The target is the spore associated protein SapC from Streptomyces: MKTSHAALILAAVGAAHLVQKHLHQRQQNEVAVARIQNDWLTHLTTHPDFAQLWAPKDMDVKEYVQLLHANQQICALSLRHQLGLIRGSRLRFIAKAVMEKEIGRRYWAKFGSFREEEAAGDKLAERFTAALHDAYVAHPDTQPVGV

The starting design is a 94-residue minibinder: DDDDDDDDDDEKALLAAHYFFLFFFFAKLYNLLKKKYGLSNDEIISLFDPDIIHQKEPMKLILDVMEEILDEEPPNNPYYEEAKEKIRKLKESL

Backbone model:
Amino acid sequence: MKTSHAALILAAVGAAHLVQKHLHQRQQNEVAVARIQNDWLTHLTTHPDFAQLWAPKDMDVKEYVQLLHANQQICALSLRHQLGLIRGSRLRFIAKAVMEKEIGRRYWAKFGSFREEEAAGDKLAERFTAALHDAYVAHPDTQPVGV
Amino acid sequence: DDDDDDDDDDEKALLAAHYFFLFFFFAKLYNLLKKKYGLSNDEIISLFDPDIIHQKEPMKLILDVMEEILDEEPPNNPYYEEAKEKIRKLKESL
């Protein structure tokens, strides 16, 4: 009896430890992915010949680099949200700050629907994209004339 | 009406492929570097370090893995073929 209780307690502690290690490793992997993406985007935005190669055929390279900078900022925000470092009213405040800049609004006009489509079915990602979308539509420069 | 639809669909397909390709695809790149190429998180991060990524061998490895990902995607996406050609040209310039 006492031996089987001790074995059950040790098994439960071991299982909880394994779950905690798994969650920590997943976060480290998410940070690594976000970091290599950020460093790639930094390379693109600081090397004009390289950026020109990747720019869509019909898009001005200067506009493309500005959109890449906006994407880089939004990816960093997304990571902070995924890690639980920002949420709720703080996320809404920062999303508003992103949309105060014209390039943030241009980015969302072009790519926001793709981020929303990717987020579908993931409630955490849906909250993130909803906060950005709400800030976008609330900004006076995105509203129809006479609003 | 049909004329506008064709142009709009091509632009949307290009932007969608561009978004998934340049912004989304880094999870695939990371997984391939880790699982197939056996790199640690630190080695993968180092590959993209600003002081290293501009070097010929690191950039060639990154571009080789990107091309491998593109080869696994469904055929007949025009942006994927354009991206493969961009990668080939960049590798030739290294």
């Amino acid at each position: 009896m006492k031996t089987s209780h001790a074995a059950l307690i040790l098994a439960a502690v071991g299982a909880a430890h394994l779950v905690q290690k798994h969650l920590h490793q997943r976060q480290q992997n998410e940070v690594a992915v976000a970091r290599i993406q950020n460093d790639w985007l930094t390379h693109l935005t600081t090397h004009p010949d390289f950026a020109q190669l990747w720019a869509p055929k019909d898009m001005d390279v200067k506009e493309y680099v500005q959109l890449l900078h906006a994407n880089q900022q939004i990816c960093a925000l997304s990571l902070r949200h995924q890690l639980g470092l920002i949420r709720g009213s703080r996320l809404r405040f920062i999303a508003k700050a992103v949309m105060e800049k014209e390039i943030g609004r241009r980015y969302w006009a072009k790519f926001g629907s793709f981020r929303e489509e990717e987020a579908a079915g993931d409630k955490l990602a849906e909250r993130f994209t909803a906060a950005l979308h709400d800030a976008y539509v609330a900004h006076p420069d995105t509203q129809p004339v006479g609003v | 009406d049909d004329d506008d639809d064709d142009d709009d669909d091509d632009e949307k397909a290009l932007l969608a492929a561009h978004y998934f390709f340049l912004f989304f695809f880094f999870a695939k790149l990371y997984n391939l570097l880790k699982k197939k190429y056996g790199l640690s998180n630190d080695e993968i991060i180092s590959l993209f370090d600003p002081d290293i990524i501009h070097q010929k061998e690191p950039m060639k490895l990154i571009l080789d893995v990107m091309e491998e990902i593109l080869d696994e995607e469904p055929p007949n996406n025009p942006y994927y073929e354009e991206a493969k050609e961009k990668i080939r040209k960049l590798k030739e310039s290294l």

All structures and outcomes described here are computed predictions for the binding interface, not measurements.

Phe23Glu+Phe24Ala leaves the predicted affinity of the starting design about unchanged. Both positions lie in binder helix 2 and only graze the target, Phe23 at Gln37 and Phe24 at Glu118. Their replacements stay similarly peripheral, which suggests that neither ring contributes much in this pose. The starting design remains the parent.

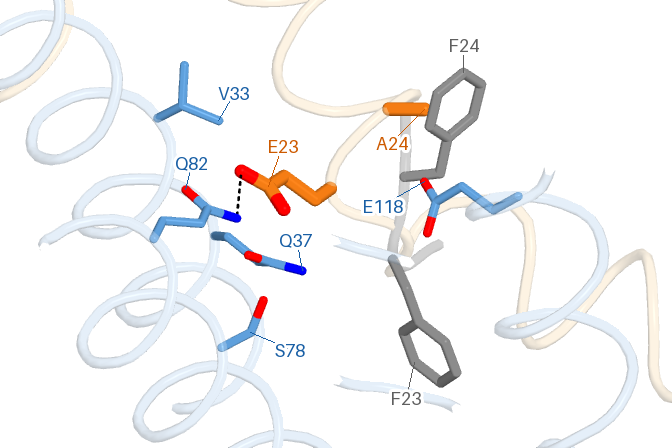
Phe23Glu+Phe24Ala, with the old binder laid onto the new pose, old side chains in gray, new ones in orange, and target Val33, Gln37, Gln82 and Glu118 in blue. These views use one predicted model apiece and draw its polar contacts as dashes; the text counts only contacts that most of the models share.

The Glu11Arg+Phe23Arg variant is predicted to bind more tightly than the parent. In helix 1, Glu11 has no stable contact, whereas Arg11 forms a salt bridge with target Glu117, hydrogen-bonds to Ser113 and lies against Phe114. Arg23 hydrogen-bonds to target Gln82 and, through its backbone, to Glu118. A positive charge plausibly suits the acidic patch around target Glu117, but the pose also shifts and neither change is tested alone. Both are carried forward.

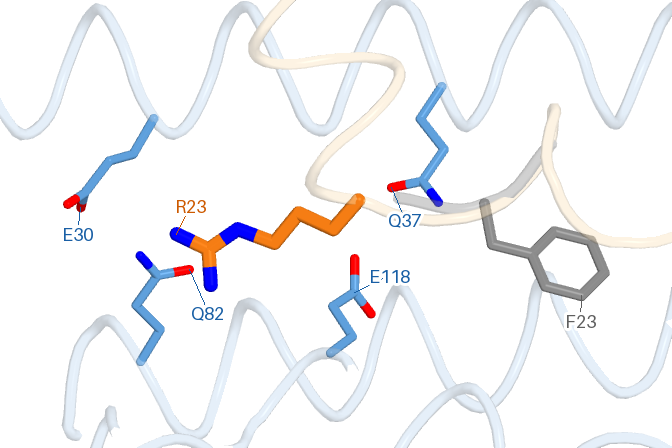
Phe23Arg near target Glu30, Gln37, Gln82 and Glu118, with the old binder laid onto the new pose.

For Phe21Asn+Leu90Ala, the computed binding verdict is favorable. Phe21, in helix 1, sits among target Trp40, Leu41, Leu44, Trp54, Tyr64 and Leu68. Asn21 gives up much of that packing but keeps Leu41 and a backbone hydrogen bond to Gln37, and adds a hydrogen bond to Tyr64. In helix 5, Ala90 retains target Phe50 and trades Leu53 for Trp54. A small amide may suit the polar groups in the otherwise hydrophobic pocket, though the two effects cannot be separated. This variant becomes the parent.

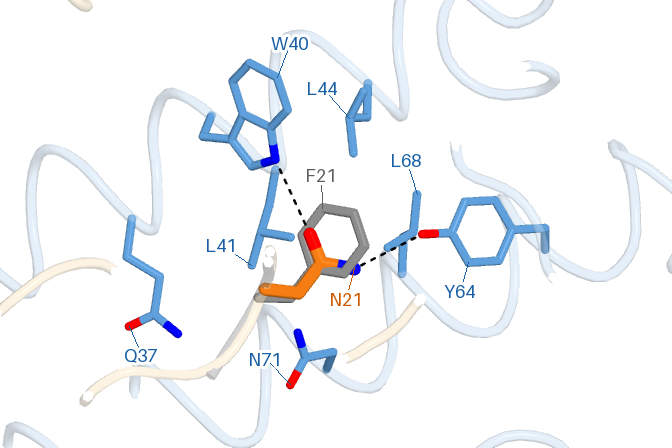
Phe21Asn among target Gln37, Trp40, Leu41, Tyr64 and their neighbors.

Taken as a pair, Phe26Ile+Phe48Tyr appears binding-neutral in the prediction. In helix 2, Ile26 keeps target Ile36 and Gln37 but exchanges Trp40 for Val33. In helix 3, Tyr48 covers target Ile36 and Trp40 as Phe48 does. Nonpolar coverage seems broadly preserved, and the parent is kept.

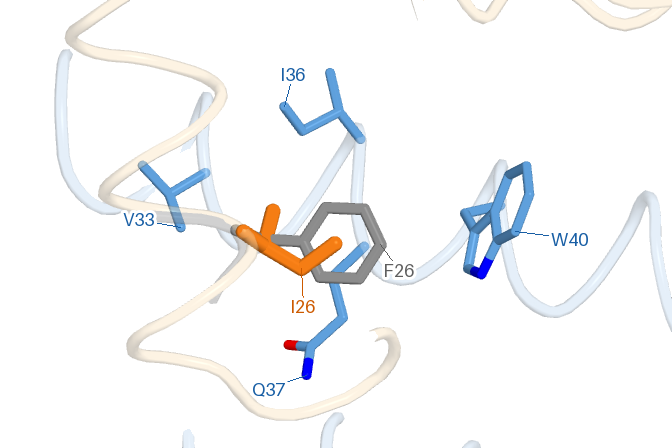
Phe26Ile beside target Val33, Ile36, Gln37 and Trp40.

Under Ala27Gly+Lys34Leu, the modelled affinity hardly moves. Binder position 27 only brushes target Val33 with either residue, and Leu34 loses the faint contact of Lys34 with target Gln25 and Asn29. These helix 2 side chains apparently have little to lose, and neither change is retained.

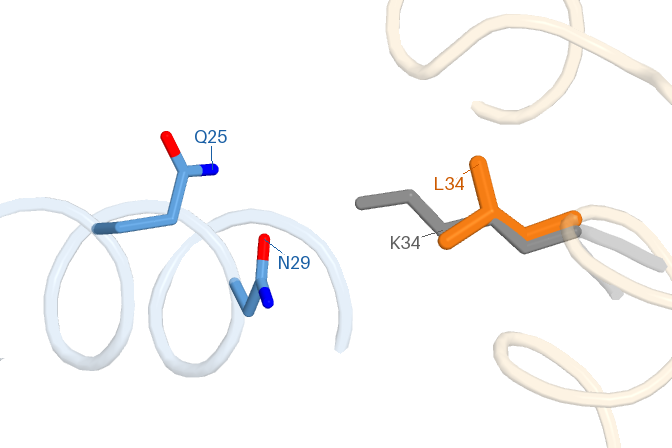
Lys34Leu with target Gln25 and Asn29.

The expected effect of Phe24Leu+Ala27Met is neutral for binding. Leu24 reproduces both the packing of Phe24 against target Glu118 and its backbone hydrogen bond. The longer Met27 rests on target Val33, which alanine scarcely reaches, but this brings no evident gain and the parent stands.

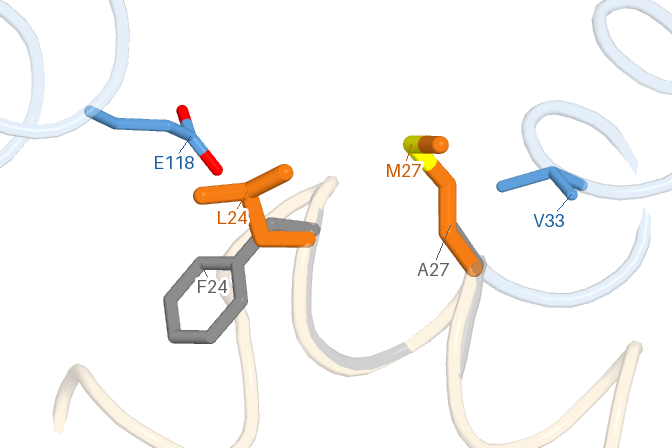
Phe24Leu+Ala27Met beside target Val33 and Glu118.

Arg23Pro+Phe24Glu keeps predicted affinity about level. In the parent, Arg23 now lies along target Val33, Ala34 and Gln37, with hydrogen bonds to Gln37, Glu118 and the backbone of Cys75. Pro23 replaces these with packing against target Arg115. Glu24 keeps its backbone bond but brings a like charge close to target Glu118. New contacts from binder His18 and Asn21 to target Asn71 may compensate. The changes are not adopted.

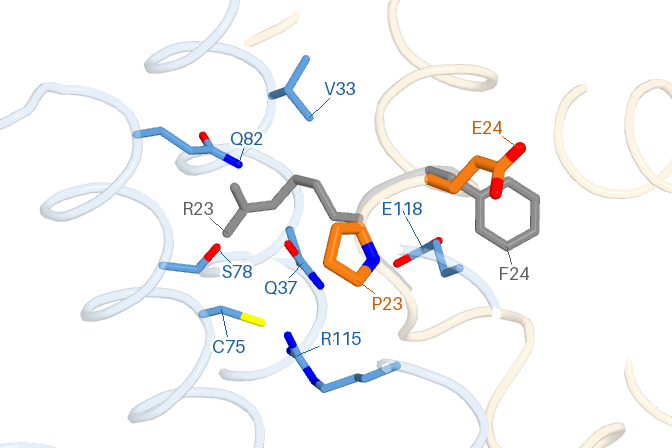
Arg23Pro+Phe24Glu with target Val33, Gln37, Cys75, Arg115 and Glu118.

The Arg23Phe+Tyr30Phe variant is modelled to bind about as tightly as the parent, which stays in place. Phe23 exchanges the arginine's hydrogen bonds for packing against target Glu30, Val33 and Ala34. Phe30, lacking the hydroxyl, loses the bond to target Asn29 but still covers Asn29, Ala32 and Val33. The tolerated reversal at binder position 23 hints that Arg11 matters more to the earlier gain.

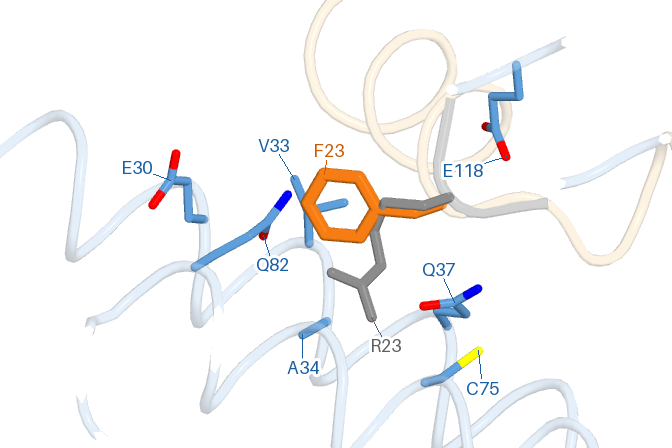
Arg23Phe with target Glu30, Val33, Ala34, Gln37 and Cys75.

For Ile44Phe+Phe48Trp, the predicted verdict is unfavorable. Both helix 3 positions keep their partners, target Ile36 for the first and Ile36 and Trp40 for the second, while Phe44 adds target Ala32 and Trp48 adds Asp39. Binder Ile53 loses target Trp40, but that also occurs in the neutral Phe26Ile+Phe48Tyr. The contacts alone do not explain the decline, although the larger rings may crowd this face. The variant is discarded.

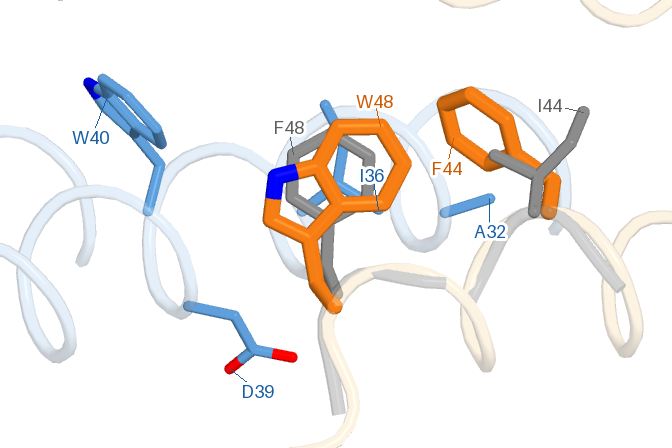
Ile44Phe+Phe48Trp against target Ala32, Ile36, Asp39 and Trp40.

Taken together, Arg23Pro+Phe26Met appears neutral for computed binding. Proline again gives up the arginine's hydrogen bonds, this time resting on target Arg115 and Glu118. Met26 holds target Gln37 and Trp40 but not Ile36. A new backbone bond from binder Ala17 to target Tyr64 may help offset the losses. The parent is unchanged.

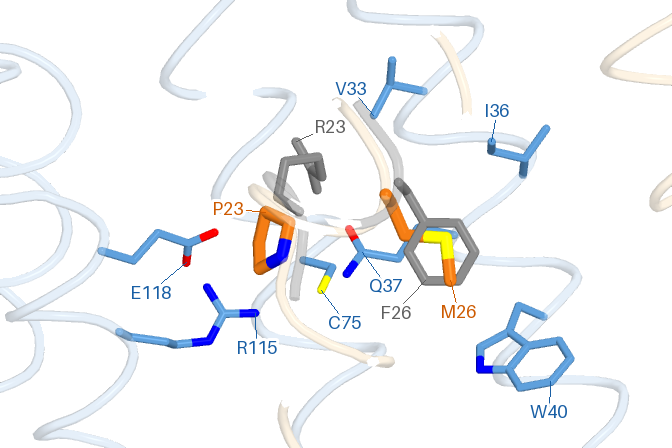
Arg23Pro+Phe26Met with target Ile36, Gln37, Trp40, Arg115 and Glu118.

Under Asn21Arg+Ser93Arg, predicted affinity moves downward. Arg21 touches target Trp54 but loses the asparagine's contacts with Gln37, Leu41 and Tyr64. In helix 5, Arg93 replaces a marginal serine, meeting target Leu53 and bonding to the backbone of Asp49. The pose shifts, and binder Arg11 loses its salt bridge to target Glu117. A long, charged side chain probably fits the pocket around binder position 21 poorly, though Arg93 may share responsibility. Neither is kept.

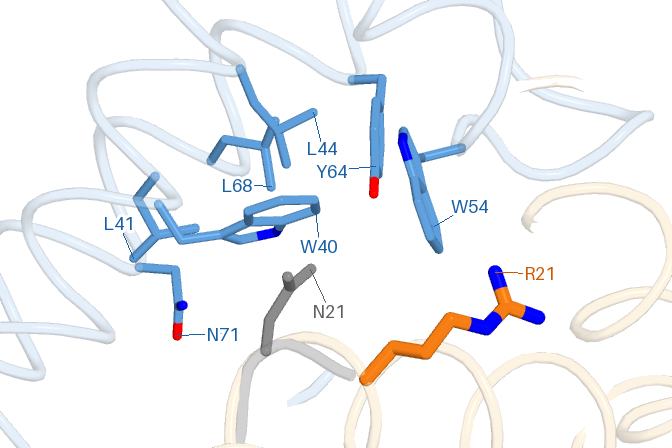
Asn21Arg with target Trp40, Leu41, Trp54, Tyr64 and their neighbors.

Leu15Met+Ile53Met leaves the expected affinity essentially where it is. Met15, in helix 1, lies on target Phe114 as leucine does, and Met53, in a loop, keeps the isoleucine's contacts with target Trp40 and His43. These ring surfaces seem to accept either aliphatic shape. The parent is retained.

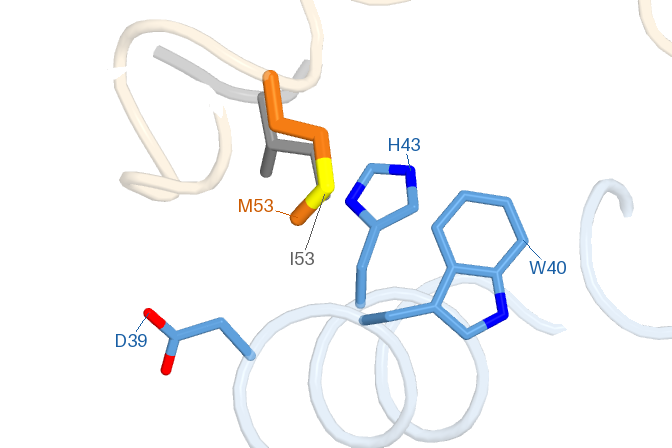
Ile53Met beside target Asp39, Trp40 and His43.

The Arg23Gln+Lys89Ala variant is predicted to bind about as tightly as the parent and is set aside. Gln23 keeps the backbone bond to target Glu118 and replaces the arginine's other contacts with a hydrogen bond to Gln82. Binder position 89, in helix 5, only skims target Leu53 before and after, so its side chain seems dispensable.

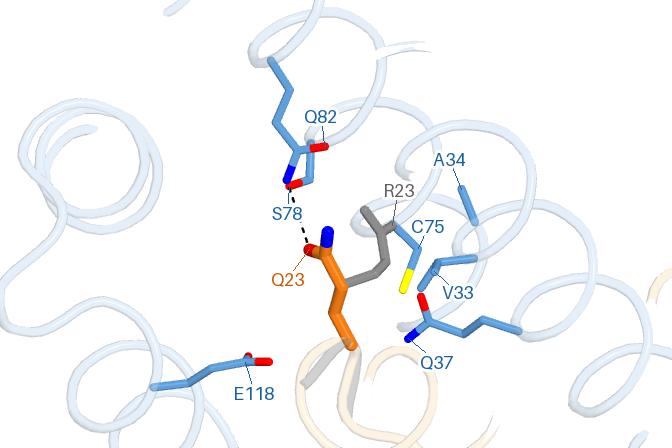
Arg23Gln with target Gln37, Cys75, Gln82 and Glu118.

For Phe26Met+Tyr30Phe, the modelled verdict is neutral. Met26 spans target Ile36, Gln37 and Trp40 as the ring does. Phe30 again keeps its packing without the hydrogen bond to target Asn29, which here bonds to binder Asn41. Nonpolar coverage appears to be the main need at both positions, and the parent stays.

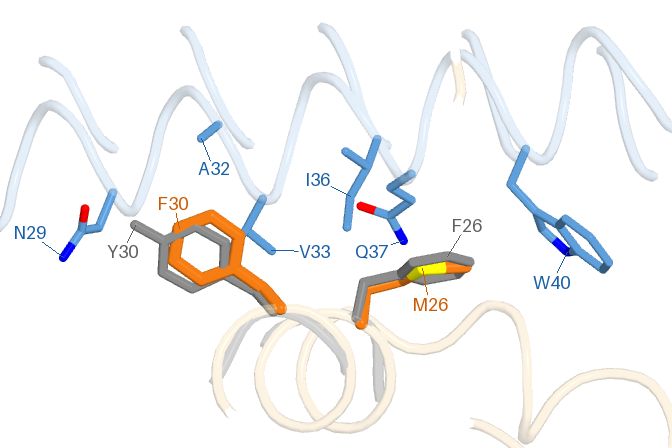
Phe26Met+Tyr30Phe along target Asn29, Val33, Ile36, Gln37 and Trp40.

As a pair, Phe24Arg+His54Asn appears binding-neutral in the prediction. Arg24 loses the ring's packing against target Glu118 and, despite its opposite charge, retains only the backbone bond. In the loop, Asn54 replaces a glancing contact with target His43 by a hydrogen bond to His47, while binder Asp49 comes near the like-charged target Asp39. Gains and losses may cancel, and neither change is carried forward.

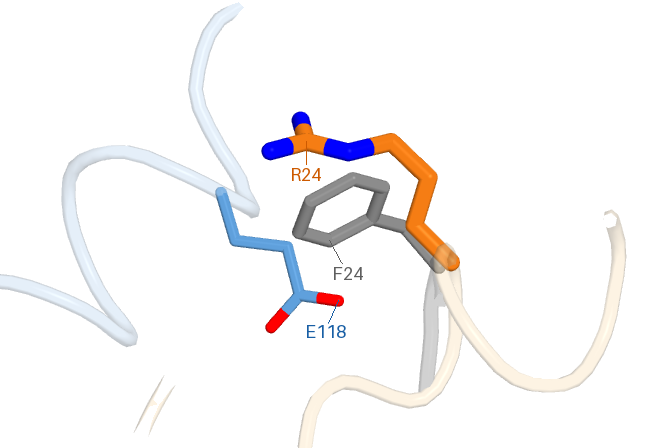
Phe24Arg beside target Glu118.

Under Phe20Leu+Leu22Ser, computed affinity moves upward. Leu20, in helix 1, keeps the contact with target Trp54, while Ser22, in the following loop, largely withdraws from target Glu118. Binder His18 leaves target Tyr107 and now packs against and hydrogen-bonds to Glu118, which loses its bond to the backbone of binder Arg23. Binder Asn21 gains a hydrogen bond to target Trp54. The smaller side chains may let their neighbors settle more favorably, though neither is isolated. Both are adopted.

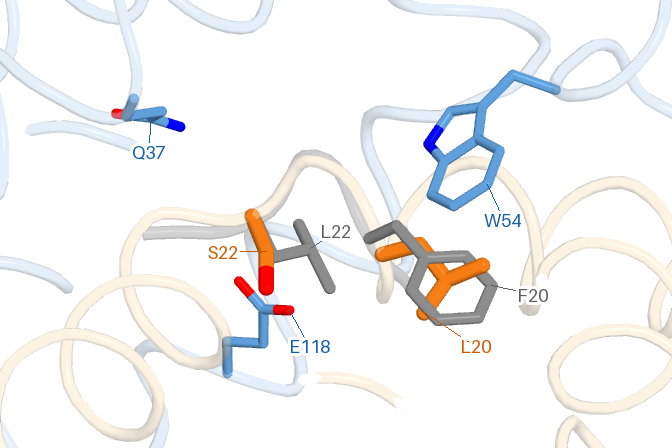
Phe20Leu+Leu22Ser with target Gln37, Trp54 and Glu118.

The predicted effect of Ile45Leu+Phe48Met is neutral for binding. Leu45 lies against target Arg35 and Met48 against Ile36 and Trp40, just as the residues they replace do. Helix 3 seems to tolerate hydrophobic exchanges that add little bulk. The parent is kept.

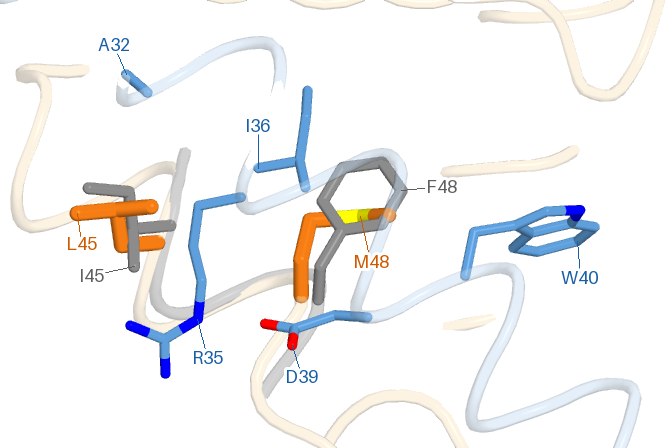
Ile45Leu+Phe48Met against target Arg35, Ile36, Asp39 and Trp40.

The best design overall carries Glu11Arg+Phe20Leu+Phe21Asn+Leu22Ser+Phe23Arg+Leu90Ala and is predicted to bind far better than the start, with a confidently modelled interface: DDDDDDDDDDRKALLAAHYLNSRFFFAKLYNLLKKKYGLSNDEIISLFDPDIIHQKEPMKLILDVMEEILDEEPPNNPYYEEAKEKIRKAKESL

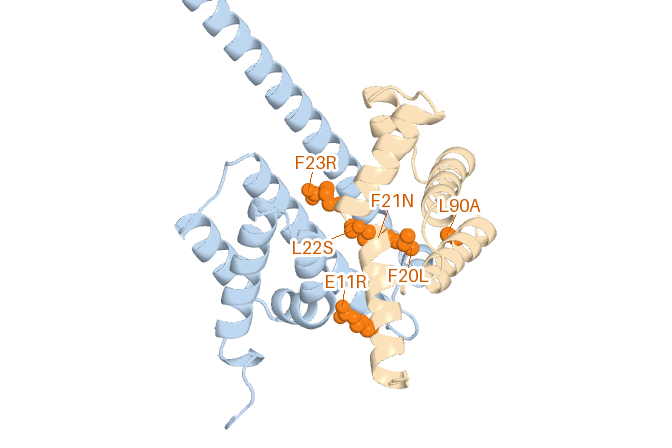
The final complex, with the target in pale blue, the binder in pale orange and side chains that differ from the start as orange spheres.

Against SapC, the predictions favor a hydrophobic face with selected polar contacts. Binder Phe26, Ile44, Phe48, Ile53, Met59 and Met66 cover the surface around target Ile36 and Trp40. Binder Leu20, Leu63, Ile87 and Ala90 meet target Trp54, with Lys86 bonding to the backbone there, while binder Leu14, Leu15 and His18 cover target Phe114. Where tried, nonpolar residues of similar size serve about equally well.

The favored polar features are arginine at binder position 11 facing target Glu117, a small amide at 21 bonding to target Trp40, Trp54 and Tyr64, and His18 reaching target Glu118, alongside smaller residues at binder positions 20, 22 and 90. Each gain comes from paired changes, so individual credit is inferred. Binder positions 23, 24 and 27 accept varied side chains. The predictions argue against enlarging positions 44 and 48 together with bulky aromatics, and against arginines at 21 and 93 together, of which the one at 21 is the likelier liability.